Designing a minibinder for Nosema sorting nexin-3

The starting design is a helical minibinder of 84 residues that lays its first two helices across strands and loops of the target, sorting nexin-3 from Nosema. Every structure and every effect on binding described here is computed by a predictive model, not measured.

Target sequence: MNILLETSISKTFCKNNKYTLYEIVCITNLPTKKNCFFKVHKRYSDFYVLHGKIKMHLKNLPPFPKKKYFKMDYSTITERMIMFDGYLRYLCHMVISNNITDECKALITSFLNIDSISLDK

Starting binder sequence: MKLAVEALKLILFAYENQDDPDDKAVLFKMMVRIIKEFIEEINKYKGEIEYLKEEMIEAFKKGDDEEVEKILEELIELMEEAVQ

The two are predicted to dock like this:
């Protein structure tokens, strides 16, 4: 079975005037997902943790946005949305191309709230 | 290339089952993006095929039969890959 995993980030929400949530739209045929279409919400720090783990497994990762210590403006949120979209699309490509370790696949699918039972091949 | 067709079929199914215009818009964006990437992949194959064709013609002009045979074998493999 060919694994299909496609993501898109085009929406954000402000949570309690404290941080931005990025809405990840997901399309997959993975059997551990009942619906092929679902949404996951993640913040910058969630991506940062994932990036730290993924760097141990993958070279030549797309650009990752830098931390900011002052107030977030709209242009920063928009830039991060574009960068996270490209970053996550790259990771999904690596999952479907099967050019990565099972551990790395599990990190990515877990980030997207996908149970990885069927990825152990 | 074959994964793009399968992905588009899955996205079409999702598109048909959503009523929210915002969800449809995101799915449409994903359709367009996949089609653009598919076109880019076709253009890559086109460029590689054209390059090898010209190399094969040059090899024939030089009378290098062995090189013609090698290039044609490469072309066959590339074209088989492109039509999968």
């Amino acid at each position: 079975m060919n694994i299909l995993l496609e993501t898109s980030i085009s929406k954000t929400f402000c949570k309690n005037n404290k941080y931005t949530l990025y809405e990840i739209v997901c399309i997959t045929n993975l059997p551990t997902k009942k619906n092929c279409f679902f949404k996951v919400h993640k913040r910058y720090s969630d991506f940062y943790v994932l990036h730290g783990k993924i760097k141990m497994h993958l070279k030549n990762l797309p650009p990752f946005p830098k931390k900011k210590y002052f107030k977030m403006d709209y242009s920063t949120i928009t830039e991060r949305m574009i960068m996270f979209d490209g970053y996550l699309r790259y990771l999904c490509h690596m999952v479907i191309s099967n050019n990565i370790t099972d551990e790395c696949k599990a990190l990515i699918t877990s980030f997207l709230n996908i149970d990885s039972i069927s990825l152990d091949k | 290339m074959k994964l793009a067709v399968e992905a588009l079929k899955l996205i079409l199914f999702a598109y048909e089952n959503q009523d929210d215009p915002d969800d449809k818009a995101v799915l449409f964006k994903m359709m367009v993006r996949i089609i653009k990437e598919f076109i880019e992949e076709i253009n890559k194959y086109k460029g590689e095929i054209e390059y090898l064709k010209e190399e094969m013609i040059e090899a024939f002009k030089k009378g290098d039969d062995e090189e013609v045979e090698k290039i044609l074998e490469e072309l066959i493999e590339l074209m088989e890959e492109a039509v999968q």

On the binder's first helix, Leu10 nestles among the target's Leu4, Ile27, Thr28, Asn29 and Cys36. On its second, Leu27 and Met30 lie against the target's Ile27. Salt bridges link binder Asp22 to target Lys11, Asp23 to target Lys39, Arg33 to target Glu6 and Asp85, and Glu37 to target Arg89. All mutations are in the binder, and each variant is built on the running best, initially this design.

Imagine a version that differs only by Lys2Gln. How would its predicted affinity compare?

Result: Much higher, and this becomes the running best. Neither residue at this first-helix position touches the target steadily, and binder Ile34 loses its packing against target Glu6, so the contacts do not explain the gain.

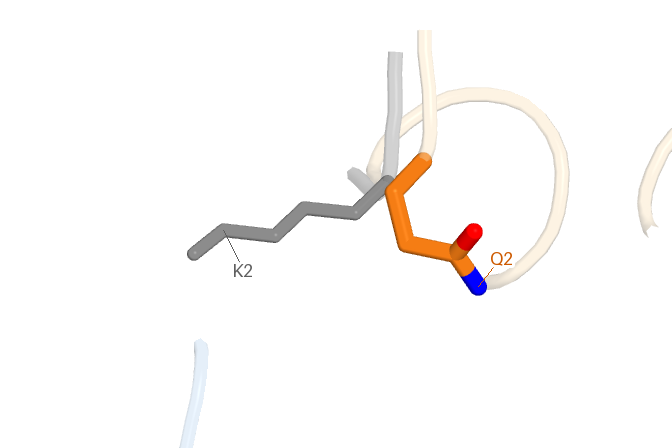
Lys2Gln, with no target residue near enough to draw; close-ups show the old side chain in gray, the new in orange and target residues in blue. The close-ups each come from a single predicted structure, whose polar contacts are dashed; the text counts only contacts that most of the models share.

Do Glu6Arg, Leu10Asn, Phe13Leu and Ile34Thr together reduce predicted affinity?

Result: Yes, sharply. The model cannot place this variant with confidence. A polar asparagine plausibly suits Leu10's largely hydrophobic site poorly, though the reversed charge beside target Leu4, or either other mutation, could contribute.

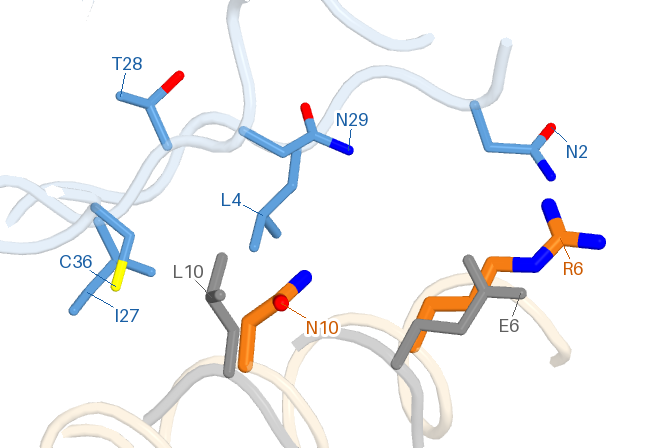
Leu10Asn and Glu6Arg near target Leu4, Ile27 and Cys36.

Is predicted binding preserved, improved or reduced following Glu6Met, Leu10Ile, Phe13Leu and Ala14Ser?

Result: Greatly reduced. Binder Met6 and Ser14 keep their predecessors' contacts, but Ile10 holds only target Leu4 and Ile27, giving up Thr28, Asn29 and Cys36. Binder Leu13 loses a faint touch on Cys36 too. Since isoleucine is as hydrophobic as leucine, shape may matter here.

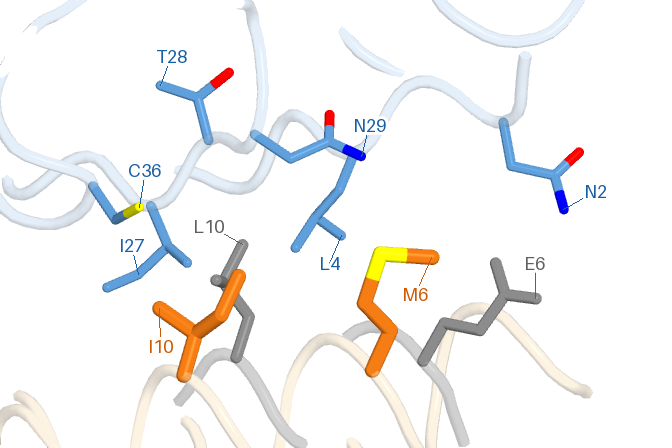
Leu10Ile and Glu6Met near target Leu4, Ile27, Asn29 and Cys36.

Do Phe13Trp, Lys29Arg, Met30Gln and Glu37Val compromise predicted recognition of the target?

Result: Yes, severely, and no reliable pose emerges. Binder Met30 had stretched across target Glu6, Thr7, Ser8 and Ile27, where glutamine would be more polar. Valine cannot keep Glu37's salt bridge to target Arg89. Either could contribute, as could the two enlarged side chains.

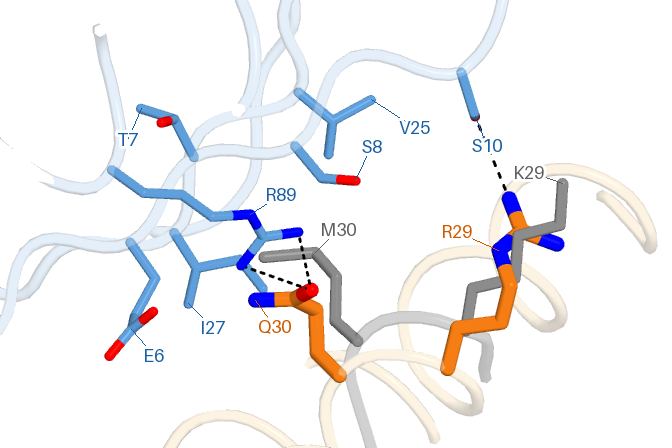
Met30Gln and Lys29Arg near target Glu6, Ser8, Ser10 and Ile27.

Suppose the running best takes Ile11Tyr, Ala14Arg, Asp23Met and Val26Ile. How would its predicted affinity compare?

Result: Much lower, with the binder's position uncertain. Arginine puts a long, charged chain where a small alanine met target Phe37, and methionine cannot replace Asp23's salt bridge to target Lys39. Crowding and lost charge pairing are both plausible causes.

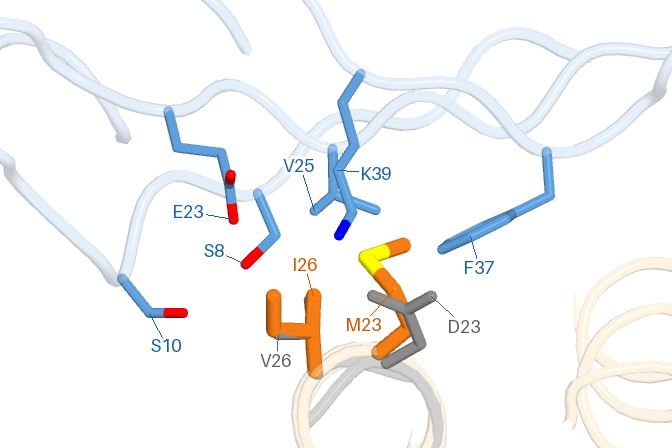
Val26Ile and Asp23Met laid onto the earlier design's pose, near target Val25, Phe37 and Lys39.

Does combining Glu6Asp, Leu10Arg, Ile11Thr and Leu27Ile reduce predicted affinity?

Result: Yes, greatly, and the model settles on no pose. Binder Leu10, Ile11 and Leu27 all covered target Ile27. Bringing a charge and a hydroxyl to that nonpolar surface is probably costly, although no mutation is isolated.

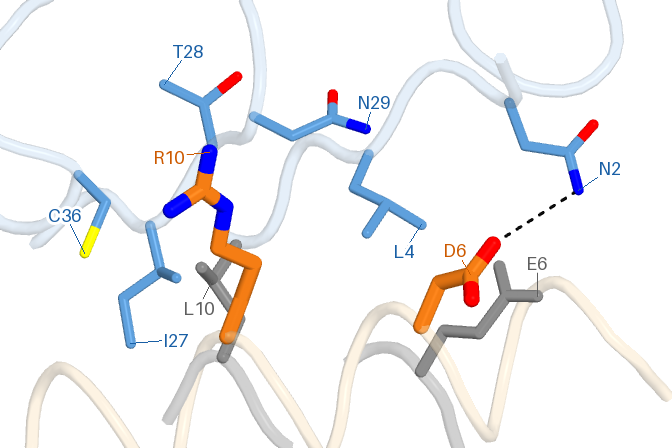
Leu10Arg and Glu6Asp near target Leu4, Ile27 and Cys36.

Is predicted binding preserved, improved or reduced following Leu3Arg alone?

Result: Reduced. Near the start of the first helix, leucine rested against target Asn2. Arginine instead hydrogen-bonds to the backbone of target Ile3 and reaches Ile96. These reasonable-looking contacts do not account for the decline.

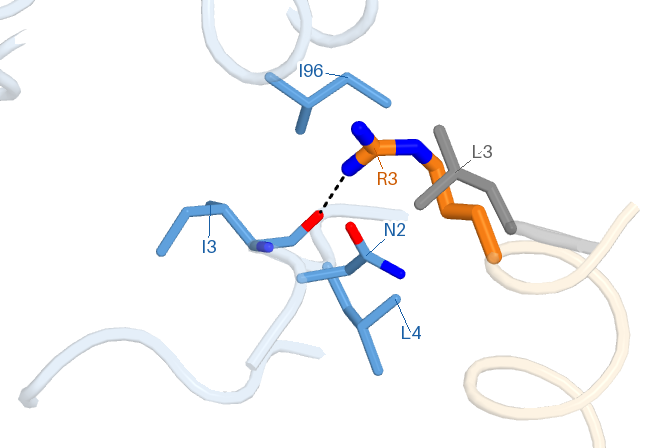
Leu3Arg near target Asn2, Ile3, Leu4 and Ile96.

Do Leu3Ser, Leu10Tyr, Ile11Val and Asp23Gln compromise predicted recognition?

Result: Yes, severely, leaving no trustworthy pose. Tyrosine may be too bulky for Leu10's site, valine offers target Ile27 less surface, and neutral glutamine cannot form a salt bridge with target Lys39. Their effects cannot be separated.

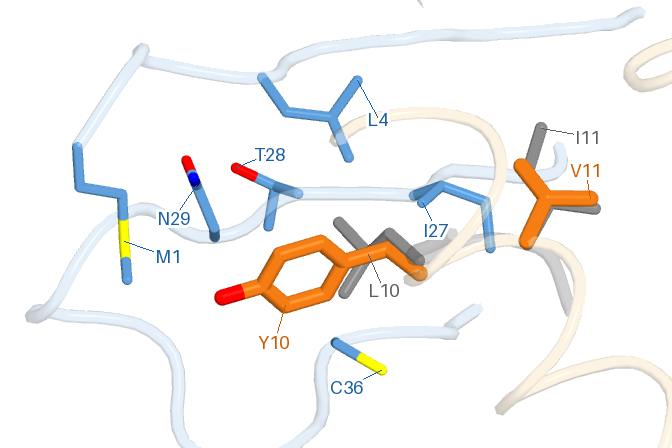
Leu10Tyr and Ile11Val near target Leu4, Ile27 and Cys36.

Imagine changing only Glu37Asp. How would predicted affinity compare?

Result: Much lower. The shorter acid on the second helix still pairs with target Arg89, and binder Ile34 regains its packing against target Glu6. The contacts offer no clear reason for so large a drop.

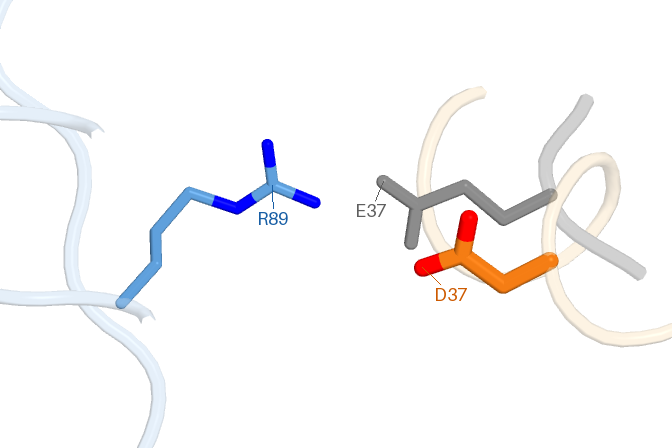
Glu37Asp beside target Arg89.

Does Arg33Asn reduce predicted affinity?

Result: Yes, sharply. Arginine formed salt bridges with target Glu6 and Asp85 and a hydrogen bond to the backbone of Thr7, despite lying near the like-charged Arg89. Short, neutral asparagine only grazes Arg89. In this design, the lost network apparently outweighs any relief from repulsion.

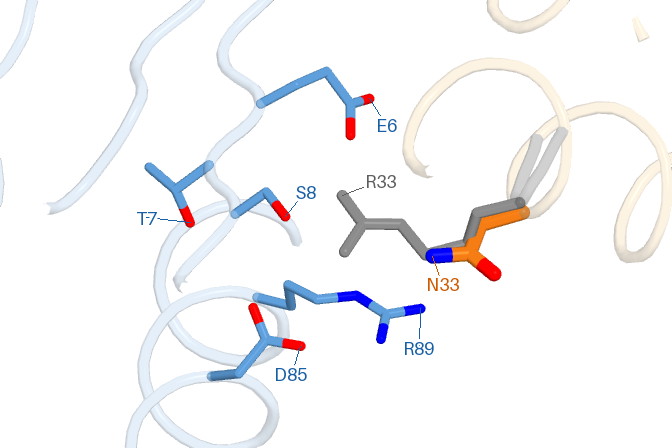
Arg33Asn near target Glu6, Thr7, Asp85 and Arg89.

Is predicted binding preserved, improved or reduced following Glu6Gln, Ala14Met, Gln18Leu and Glu37Arg?

Result: Greatly reduced. Binder Met14 adds a contact with target Cys36, but Leu10 slips away from target Leu4 and Asn29. Binder Arg37 pairs with target Glu6 instead of Arg89, while Arg33 loses its own bridge to that glutamate. The new contacts seem to come at the expense of established ones.

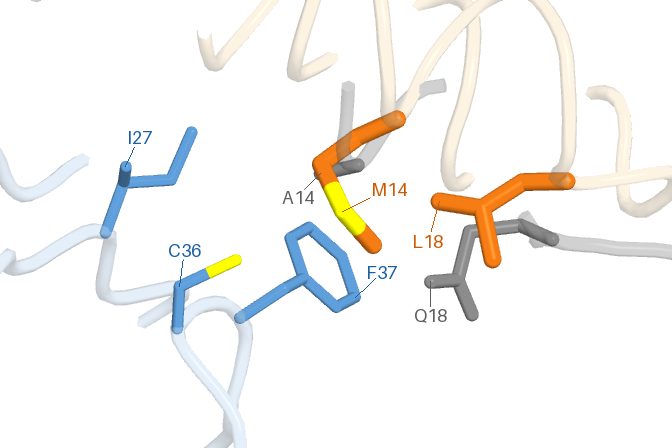
Ala14Met and Gln18Leu near target Ile27, Cys36 and Phe37.

Do Val26Thr, Arg33Asn, Glu54Asp and Glu55Lys compromise predicted recognition?

Result: No, it improves, and all four are carried into the new running best. Binder Asn33 again gives up arginine's network, but Lys29 now hydrogen-bonds to target Ser10 and the backbone of Ile9, which may compensate. Binder Thr26 keeps valine's contact with target Val25, while positions 54 and 55, on the third helix, have no steady target contact. Arg33Asn was unfavorable alone, so its companions evidently matter, though none can be singled out.

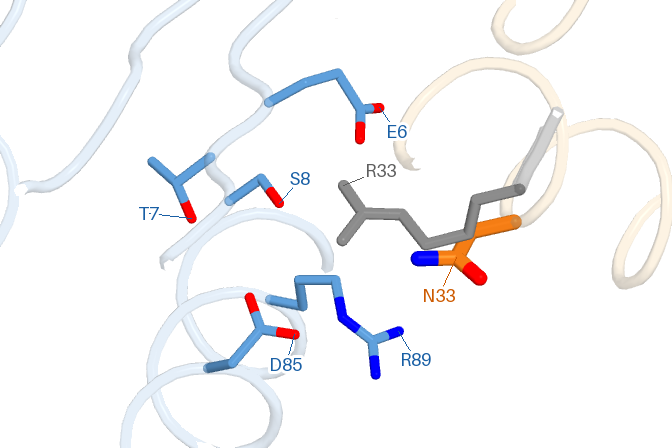
Arg33Asn near target Glu6, Ser8, Asp85 and Arg89.

Picture this running best with Ile34Val. How would its predicted affinity compare?

Result: Roughly unchanged, and the mutation is not kept. Both side chains only brush target Glu6, so trimming one carbon probably costs little. Elsewhere, binder Leu3 gains contact with target Leu4, and Lys29 loses its bond to target Ser10.

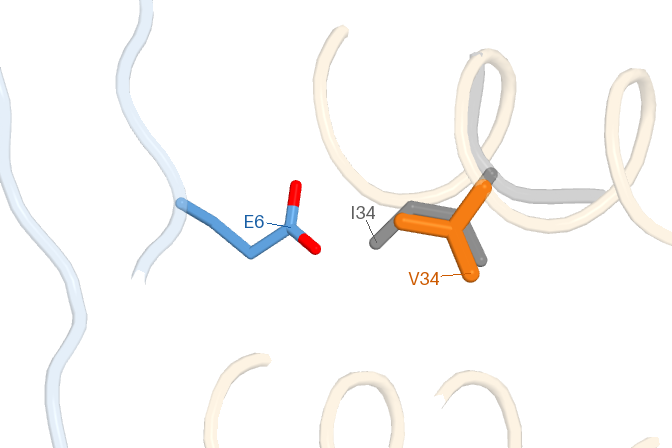
Ile34Val beside target Glu6.

Do Leu3Asn, Gln18Tyr, Leu27Met and Lys29Leu reduce predicted affinity?

Result: Yes, greatly, with no dependable placement. Leucine cannot supply Lys29's hydrogen bonds or its salt bridge to target Asp85. Binder positions 18 and 27 both border target Phe37, so altered packing there is another possible cause.

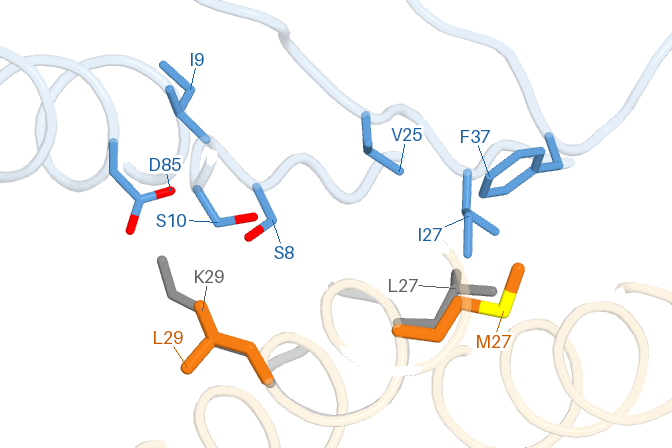
Lys29Leu and Leu27Met near target Ser10, Ile27, Phe37 and Asp85.

Is predicted binding preserved, improved or reduced following Leu3Arg, Gln18Val, Ile49Val and Leu72Ala?

Result: Improved, and this becomes the running best. Binder Arg3 keeps leucine's contacts with target Asn2 and Ile96 and adds Leu4, while binder Glu6 regains a hydrogen bond to Asn2. In the binder's loop, nonpolar Val18 takes over the contact with target Phe37. Positions 49 and 72 have no steady target contact, and binder Lys29 lets go of target Ile9 and Asp85. Leu3Arg alone lowered predicted binding in an earlier design, so it cannot simply take the credit.

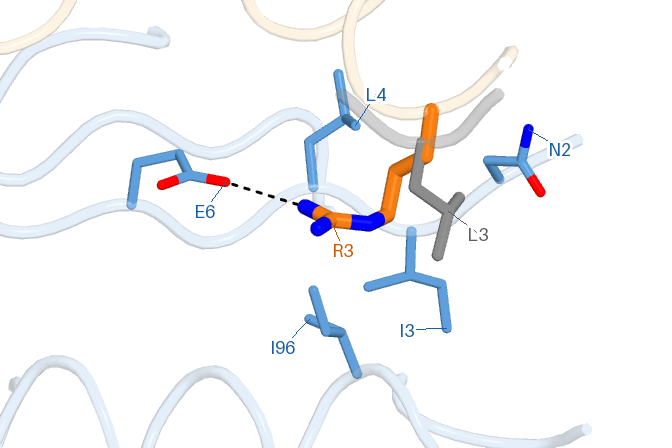
Leu3Arg near target Asn2, Leu4 and Ile96.

Does Glu6Asp compromise predicted recognition?

Result: No, it is essentially unaffected, and the running best stands. Aspartate keeps the hydrogen bond to target Asn2 and the contact with Leu4, though it and binder Arg3 stop packing against Asn2. Either acid appears adequate here.

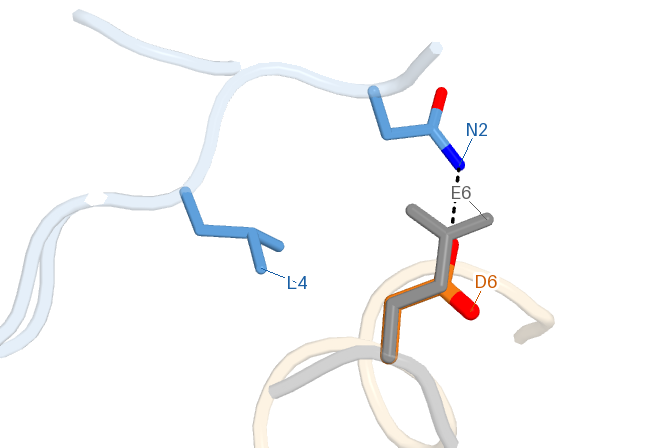
Glu6Asp beside target Asn2 and Leu4.

Imagine Glu37Asp in the present running best. How would predicted affinity compare?

Result: About the same, and glutamate stays. Both acids now only skim target Arg89, and binder Lys29 recovers its bridge to target Asp85. The contrast with the earlier outcome suggests that this position matters less once its salt bridge is gone.

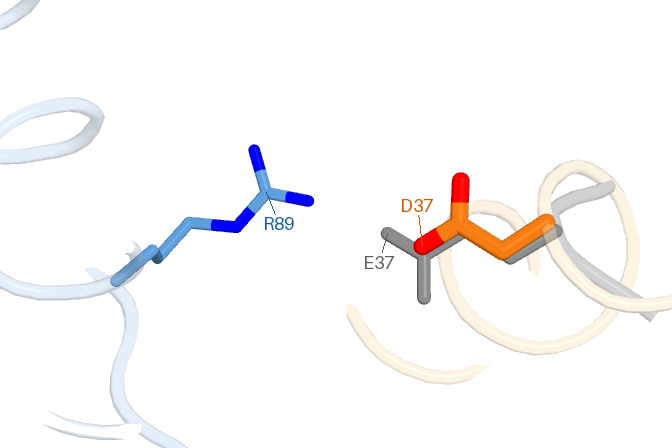
Glu37Asp near target Arg89.

Do Ala14Gly, Leu27Gln, Met30Gln and Ile34Val reduce predicted affinity?

Result: Yes, sharply, and the model finds no convincing pose. The glutamines put polar amides where nonpolar chains covered target Ile27 and Phe37, while glycine removes a contact with Phe37 and tends to loosen a helix. These are likelier causes than Ile34Val, which was tolerated alone.

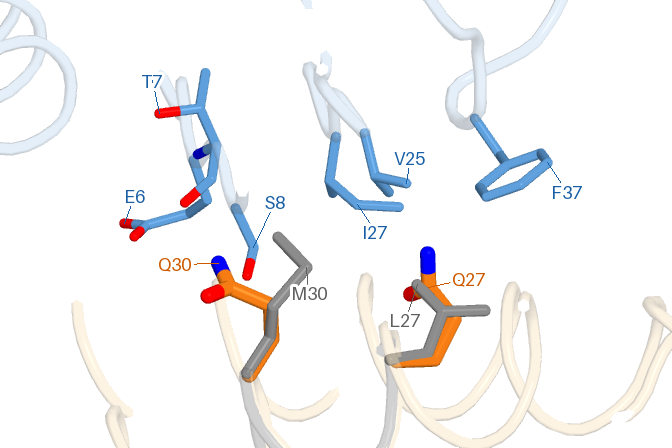
Met30Gln and Leu27Gln laid onto the earlier design's pose, near target Ser8, Ile27 and Phe37.

The best design overall carries Lys2Gln, Leu3Arg, Gln18Val, Val26Thr, Arg33Asn, Ile49Val, Glu54Asp, Glu55Lys and Leu72Ala. Its interface is modelled with confidence, and it is predicted to bind far better than the starting design.

Its sequence: MQRAVEALKLILFAYENVDDPDDKATLFKMMVNIIKEFIEEINKYKGEVEYLKDKMIEAFKKGDDEEVEKIAEELIELMEEAVQ

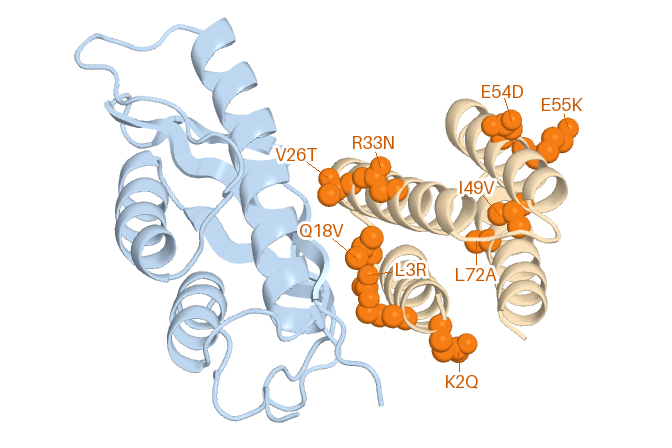
The whole final complex, with the target pale blue, the binder pale orange and side chains that differ from the start as orange spheres.

What does this target want from a binder? The predictions favor a nonpolar face over its Leu4, Ile27, Cys36 and Phe37. On the binder, that means leucine at 10 and 27, isoleucine at 11, phenylalanine at 13, a small alanine at 14 and methionine at 30. Every variant that altered this face fared much worse, though always with several mutations at once, so the evidence applies to the face as a whole.

Around it, the predictions favor keeping binder Asp22 and Asp23 opposite target Lys11 and Lys39, and an acid at binder position 6 beside target Asn2. Binder Arg3, Val18 and Thr26 fill out the edges, though each arrived with other mutations, and position 34 accepts isoleucine or valine. The changes to avoid are charged, polar or bulky replacements in the central face. Binder positions 3, 33 and 37 need fresh judgment in each design, because the same mutation there is predicted to act differently depending on the rest of the sequence.